The target was the small ribosomal subunit protein uS19 from Candidatus Vidania fulgoroideae, possibly one domain of it. The binder was an antibody Fv, a paired VH and VL.

Target sequence: MKFCDFKLLKKINNYYEGKIKFIKTWSRSSTILPKFVGLTIFVHNGKKHIPVYVSENMIGYKIGEFSHTKISPKHKK

Starting design: VH: EVKLEESGGGLVQAGGSMKLSCVASGFTFSDYFMNWVRQSPEKGLEWVAEIRTKRFSYATHYAESVKGRFSISRDDSRSTVYLQMNNLRAEDTGIYYCTRNNEEIKVVFEYWGQGTSVTVSS VL: DIVLTQSPASLAVSPGQRATISCRPSESPSEDEEYLMNWFQQKPGQPPKLLIYADFLLASGVPARFTGSGSGTDFSLNIHPMEEDDIAMYFCQQVTDTSYTFGGGTKLEIK

Residues are numbered sequentially along each chain as shown. Both the complexes and the binding outcomes described here were computed from models; none was measured.

The starting design sat on a surface where greasy and aromatic target residues (I20, F22, L39, F42, P51) lay among lysines (K11, K21, K24, K48). On the VH side, E50 in CDR-H2 formed a salt bridge with target K21. Its neighbors R52 and R55 hydrogen-bonded around target Y15, Y16, I20 and V37, while F56 packed on Y15, Y16 and L39. In CDR-H3, the backbone of E104 hydrogen-bonded to T40, I105 packed on P51, and V107 packed on K21 and F22. The VL placed E34 and L36 of CDR-L1 against F22, F56 and L57 of CDR-L2 against K48 and P51, and V95, D97 and Y100 of CDR-L3 around I20, K21 and F22.

### VL L36D

This substitution replaced a leucine in CDR-L1 with aspartate. L36 had packed on two target aromatics, F22 and F42. Against the starting design, the variant was computed to be strongly unfavorable, so the starting design was kept. The model did not place D36 reliably, and no new contacts could be read. A likely reason is that a charged side chain is a poor replacement for a greasy one between two phenylalanines.

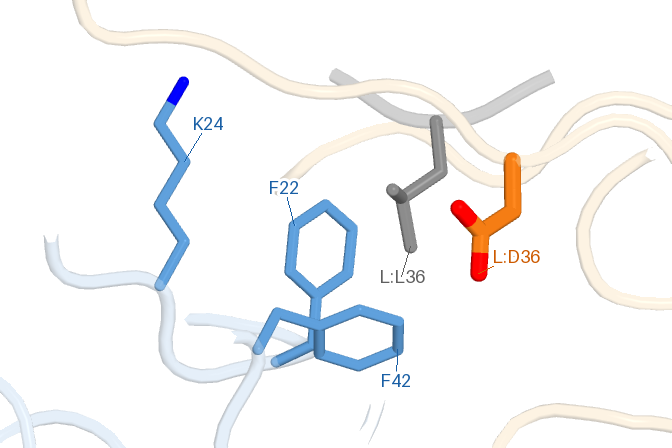
VL L36D in close-up, with the old side chain in gray, the new one in orange, and target residues F22, K24 and F42 in blue. Only one of the repeated predictions is pictured each time, with dashes for its possible hydrogen bonds; some don't hold up in repeat predictions, and the text doesn't count them.

### VL D97I

Here an aspartate in CDR-L3 became isoleucine. D97 had packed on target I20, and its backbone had hydrogen-bonded with the backbone of K21. Computed binding went down relative to the starting design, which remained the best design so far. The position of I97 was too uncertain to describe its contacts. Losing a negative charge beside a lysine may have contributed.

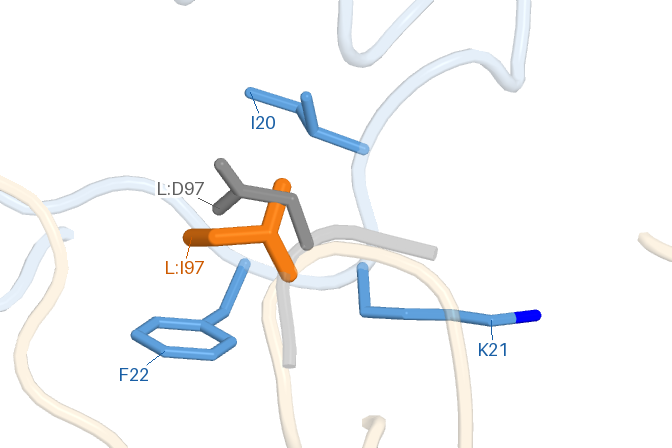
VL D97I beside target residues I20, K21 and F22.

### VH F33Y/K106G

Two VH loops changed together. F33, in CDR-H1, had only grazed target Y15, and K106, in CDR-H3, had made slight contact with Y15 and G38. Predicted affinity was about level with that of the starting design, which was kept. Y33 now hydrogen-bonded to Y15 and packed on it, while G106 made only marginal contact with T40 and F42. Elsewhere in CDR-H3, the backbone hydrogen bond to T40 passed from E104 to E103, and I105 and V107 lost their packing on P51 and K21. The gain at Y15 may have been offset by these losses.

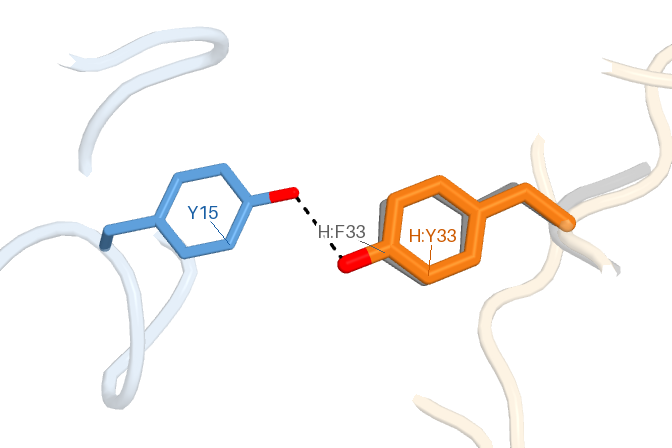
VH F33Y next to target residue Y15.

### VH I105M

The isoleucine at position 105 of CDR-H3, which had packed on target P51, was replaced by methionine. The complex was predicted to be neither stabilized nor destabilized to any clear degree, and the starting design stayed in place. M105 kept P51 and also reached F42. The K106 side chain gained a hydrogen bond to the backbone of G38, and VL E34 packed on H49, but VL D97 lost its packing on I20. Both side chains at 105 are nonpolar, which may be why the exchange was tolerated.

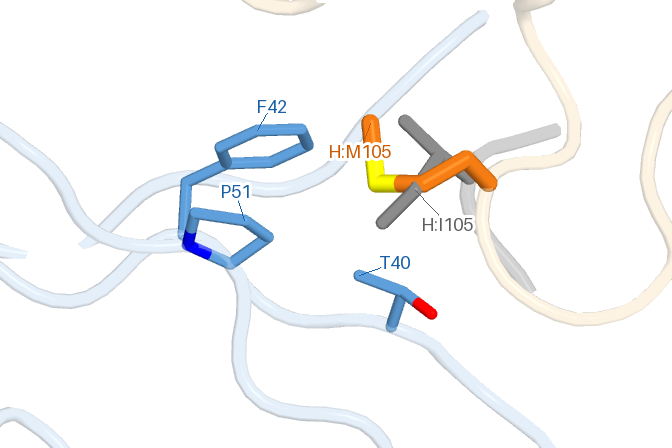
VH I105M near target residues T40, F42 and P51.

### VL E34D/S99W

This variant shortened an acid in CDR-L1 and put a large aromatic in CDR-L3. E34 had packed on target F22, K24 and W26, while S99 had only brushed K21. The pair was computed to be favorable compared with the starting design, and it became the best design so far. D34 formed a salt bridge with K11 and still packed on F22 and K24, though no longer on W26. W99 touched K21 as lightly as the serine had. VH I105 also gained packing on F42, while VH R52 came close to the like-charged K21. The new salt bridge is a plausible source of the gain, but the two substitutions were not separated.

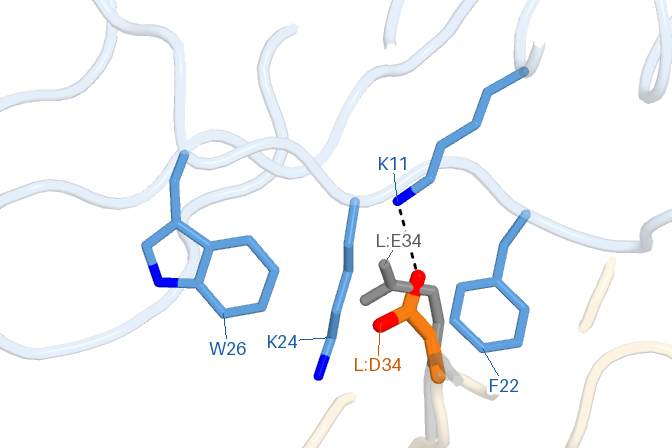
VL E34D among target residues K11, F22, K24 and W26.

### VL Y35F/D97E

Y35F removed a hydroxyl in CDR-L1, and D97E lengthened an acid in CDR-L3. The backbone of Y35 had hydrogen-bonded to target K24; D97 had packed on I20 and paired through its backbone with K21. The double substitution was predicted to destabilize the complex relative to the best design so far, which was retained. F35 lost the bond to K24 and only skimmed F22. E97 kept its backbone bond with K21 but exchanged I20 for F22. VH W47 and H61 gained contacts with K21, while VL A54 lost its packing on F42. The lost contacts at K24 and I20 fit the decline, though neither substitution can be blamed alone.

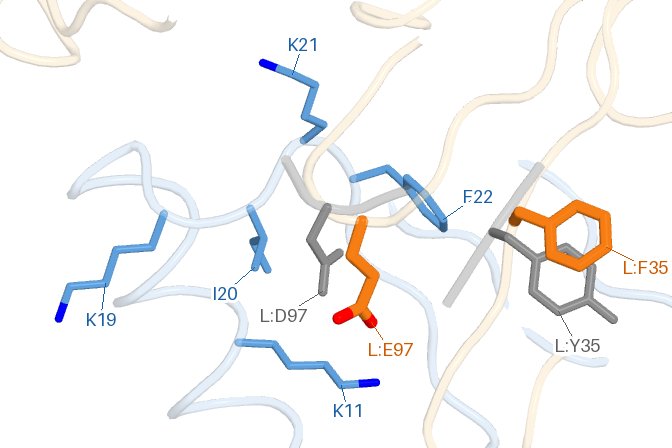
VL Y35F and D97E around target residues K11, K19, I20, K21 and F22.

### VL F56T/W99F

In CDR-L2, F56 had packed on target K48 and I50; in CDR-L3, W99 had made only light contact with K21. Threonine and phenylalanine took their places. Computed binding neither rose nor fell appreciably, and the best design so far was unchanged. T56 made only slight contact with K48, and F99 touched K21 as weakly as W99 had. VH W47 and H61 gained contacts with K21, R52 no longer sat close to that lysine, and I105 lost F42. These shifts may have compensated for the smaller, more polar side chain at 56.

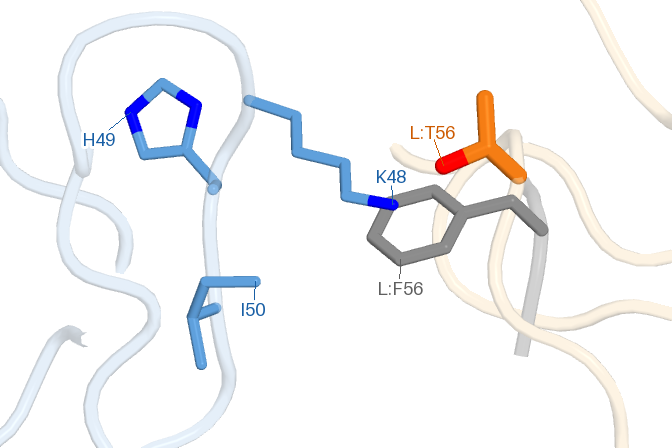
VL F56T beside target residues K48, H49 and I50.

### VL T98S

T98, in CDR-L3, had made only faint contact with target K19 and K21. Serine differs from it by the loss of one methyl group. Even so, predicted affinity was lower than for the best design so far, which was kept. S98 touched the same two lysines just as faintly, so the contacts do not explain the decline.

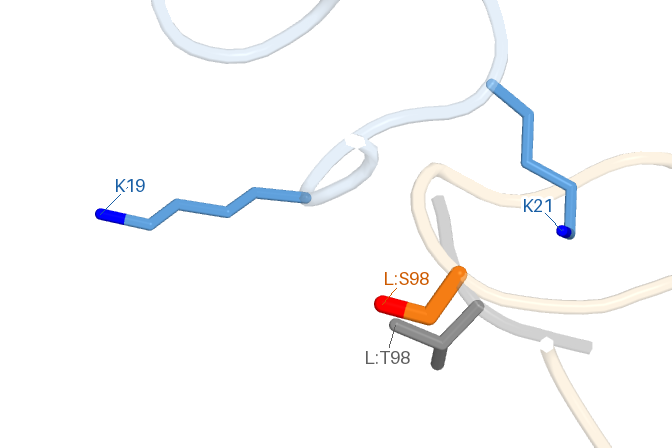
VL T98S near target residues K19 and K21.

### VL F56Y/T98S

The same serine substitution was now paired with a tyrosine in CDR-L2, where F56 had packed on target K48 and I50. This variant was computed to be about equal to the best design so far, which was not replaced. Y56 packed on K48 and I71, and its side chain hydrogen-bonded to the backbone of H49; S98 kept only a slight contact with K21. Because T98S alone had been unfavorable, the added polar contact from Y56 may have offset its cost.

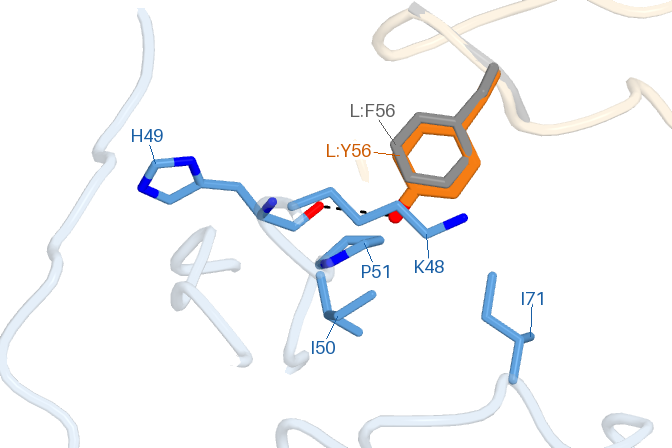
VL F56Y among target residues K48, H49, I50, P51 and I71.

### VH F33Y/E104K

F33, in CDR-H1, had no steady contact with the target in the best design so far. E104, in CDR-H3, hydrogen-bonded to target T40 through its backbone and packed on Y53. The pair was predicted to stabilize the complex, and it was carried forward as the new best. Y33 hydrogen-bonded to Y15, and K104 kept both contacts of the glutamate. R52 gained packing on Y15 and moved away from K21, while R55 lost its packing on Y16. The added hydroxyl at 33 offers a reason for the new bond, but the gain cannot be assigned to either substitution.

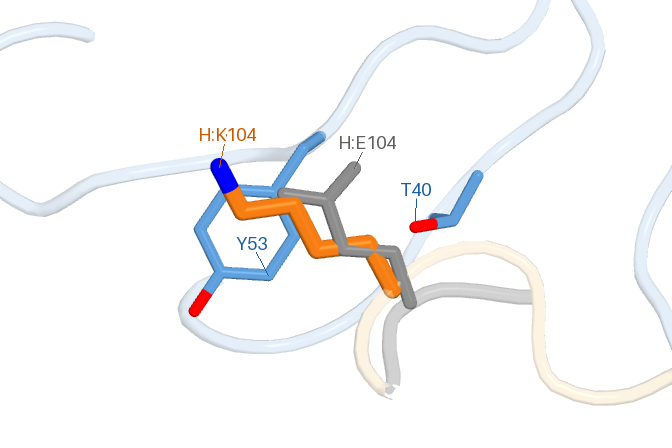
VH E104K beside target residues T40 and Y53.

### VH F56Y/VL T98R

VH F56, in CDR-H2, had packed on target Y15, Y16 and L39. VL T98 lay lightly against K19 and K21. Tyrosine and arginine replaced them, and computed binding went down sharply; the best design so far stood. Neither new side chain was placed dependably. Arginine beside two lysines invites charge repulsion, a possible cause, but the variant does not show how much each substitution contributed.

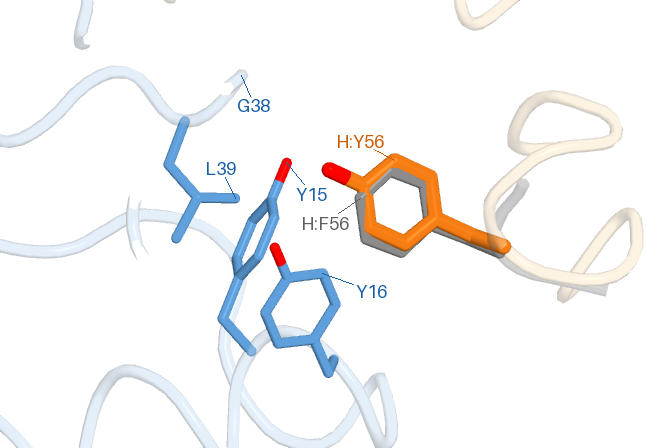
VH F56Y near target residues Y15, Y16, G38 and L39.

### VH V107I

This single substitution in CDR-H3 enlarged a valine that had packed on target K21 and F22. It was computed to be favorable, and the variant became the best design so far. I107 kept both contacts and added F42, while R55 gained packing on G38. The larger nonpolar side chain probably filled the space beside the two phenylalanines better.

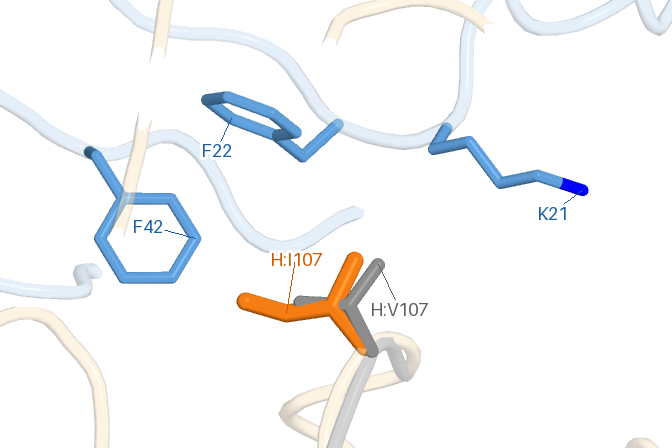
VH V107I against target residues K21, F22 and F42.

### VL V95I/W99S

Both changes fell in CDR-L3. V95 had packed on target F22, and W99 had made slight contact with K21; W99S restored the serine of the starting design. Predicted affinity was higher, and this variant became the new best. I95 packed on both K21 and F22, while S99 still only grazed K21. VH R55 gained a side-chain hydrogen bond to the backbone of G38, and VH H61 lost its bond to K21. The larger nonpolar surface of I95 may have helped, though the pair was not tested apart.

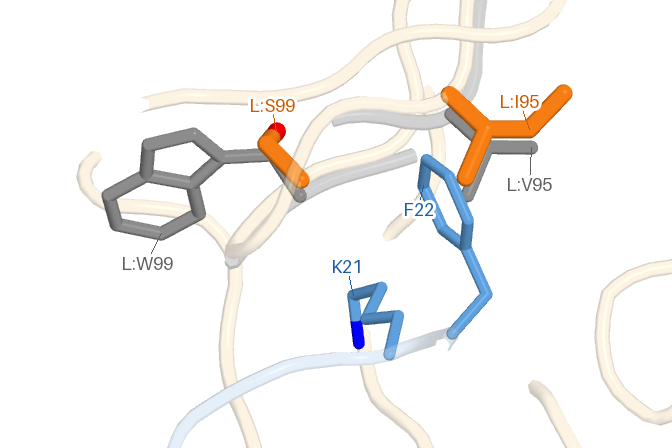
VL V95I and W99S beside target residues K21 and F22.

### VL L36G/S99T

L36 now packed on target F22, K24 and F42, and S99 lay lightly against K21. Glycine and threonine replaced them. The combination was predicted to destabilize the complex severely, leaving the best design so far in place. No trustworthy position emerged for either new residue. Glycine has no side chain to fill the space between the phenylalanines, a likely factor given the earlier loss with L36D.

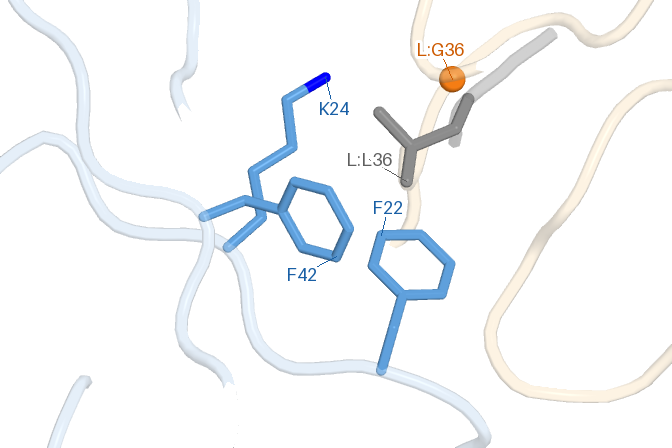
VL L36G, laid onto the earlier design's pose, with target residues F22, K24 and F42.

### VH I107Y/VL L58D

VH I107 had packed on target K21, F22 and F42; VL L58, in CDR-L2, had no steady contact. Against the best design so far, the variant was computed to be strongly unfavorable and was not carried forward. Y107 kept F22 and F42 but lost K21. D58 formed a salt bridge with K74, while R55 lost its bond to G38 and VL F56 its packing on I71. Tyrosine's bulk and polar hydroxyl may have suited this greasy spot poorly.

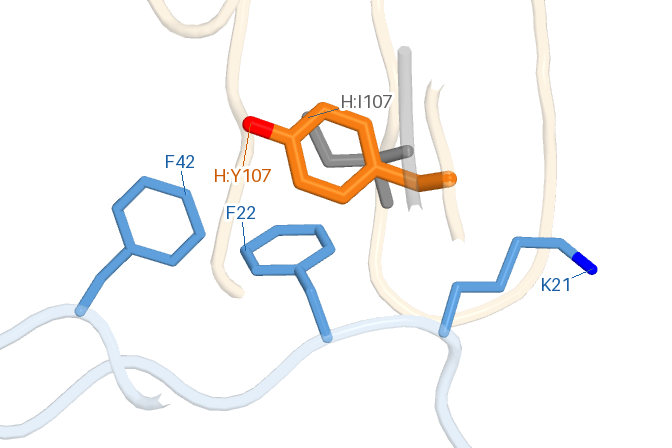
VH I107Y near target residues K21, F22 and F42.

### VH I105Y

I105, in CDR-H3, had packed on target P51 and was replaced here by tyrosine. Computed binding went down, and the best design so far was retained. Y105 left P51 and packed on H75 instead. Losing the nonpolar contact with the proline is a reasonable explanation.

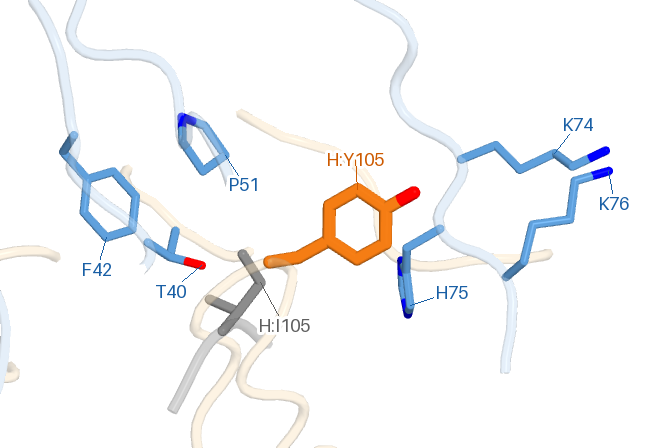
VH I105Y among target residues T40, F42, P51, K74, H75 and K76.

### VL L58D

This variant made the CDR-L2 substitution on its own, at a position without steady target contact. Predicted affinity was essentially unchanged, so the best design so far stayed as it was. D58 formed no steady contact, and the salt bridge with K74 seen earlier did not appear. VH I105 gained F42 and VL L57 gained K48, while VL F56 lost I71. Since L58D alone cost little, I107Y was probably the main source of the large loss when the two were combined.

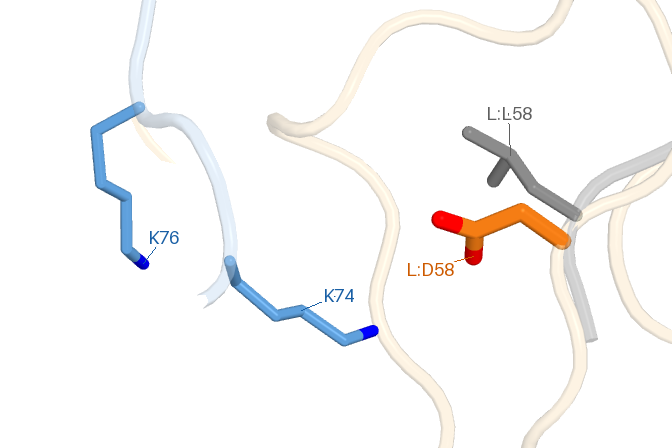
VL L58D near target residues K74 and K76.

### The overall best

The best design overall was the one that gained VL V95I/W99S. It differed from the starting design by VH F33Y, E104K and V107I and by VL E34D and V95I, and its computed binding was far better.

Final design: VH: EVKLEESGGGLVQAGGSMKLSCVASGFTFSDYYMNWVRQSPEKGLEWVAEIRTKRFSYATHYAESVKGRFSISRDDSRSTVYLQMNNLRAEDTGIYYCTRNNEKIKIVFEYWGQGTSVTVSS VL: DIVLTQSPASLAVSPGQRATISCRPSESPSEDEDYLMNWFQQKPGQPPKLLIYADFLLASGVPARFTGSGSGTDFSLNIHPMEEDDIAMYFCQQITDTSYTFGGGTKLEIK

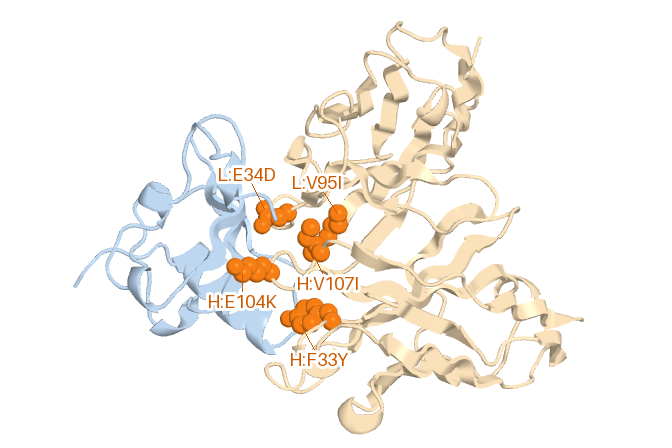
The whole final complex, with the target in pale blue, the binder in pale orange, and the side chains that differ from the starting design as orange spheres.

### What this target wants from a binder

The predictions favored nonpolar side chains against target F22 and F42. VL L36 was the clearest case: aspartate was strongly unfavorable, as was glycine in a paired variant. At VH 107, isoleucine did better than valine, while tyrosine probably did much worse. VL I95 fit the same pattern, though it was tested only alongside W99S. At VH 105, against P51, isoleucine and methionine were about equal and tyrosine was worse.

Around the lysines, the predictions favored well-placed acids. VH E50 held K21 throughout, and VL D34 reached K11 in a favorable pair. VL D97 was best left alone: isoleucine was worse, and so was glutamate when paired with Y35F. Acid was no universal answer, since VH K104 arrived in a favorable pair and VL L58D changed little.

Near Y15, tyrosine at VH 33 added a hydrogen bond and appeared in one neutral and one favorable pair. VH F56 packed there too, and its replacement by tyrosine came with a severe loss, though alongside VL T98R. VL 56 was more forgiving, within paired variants. The predictions advised against polar or missing side chains at VL 36, tyrosine at VH 105 or 107, and, less certainly, changes at VL T98, where even serine alone was unfavorable for reasons the contacts did not reveal.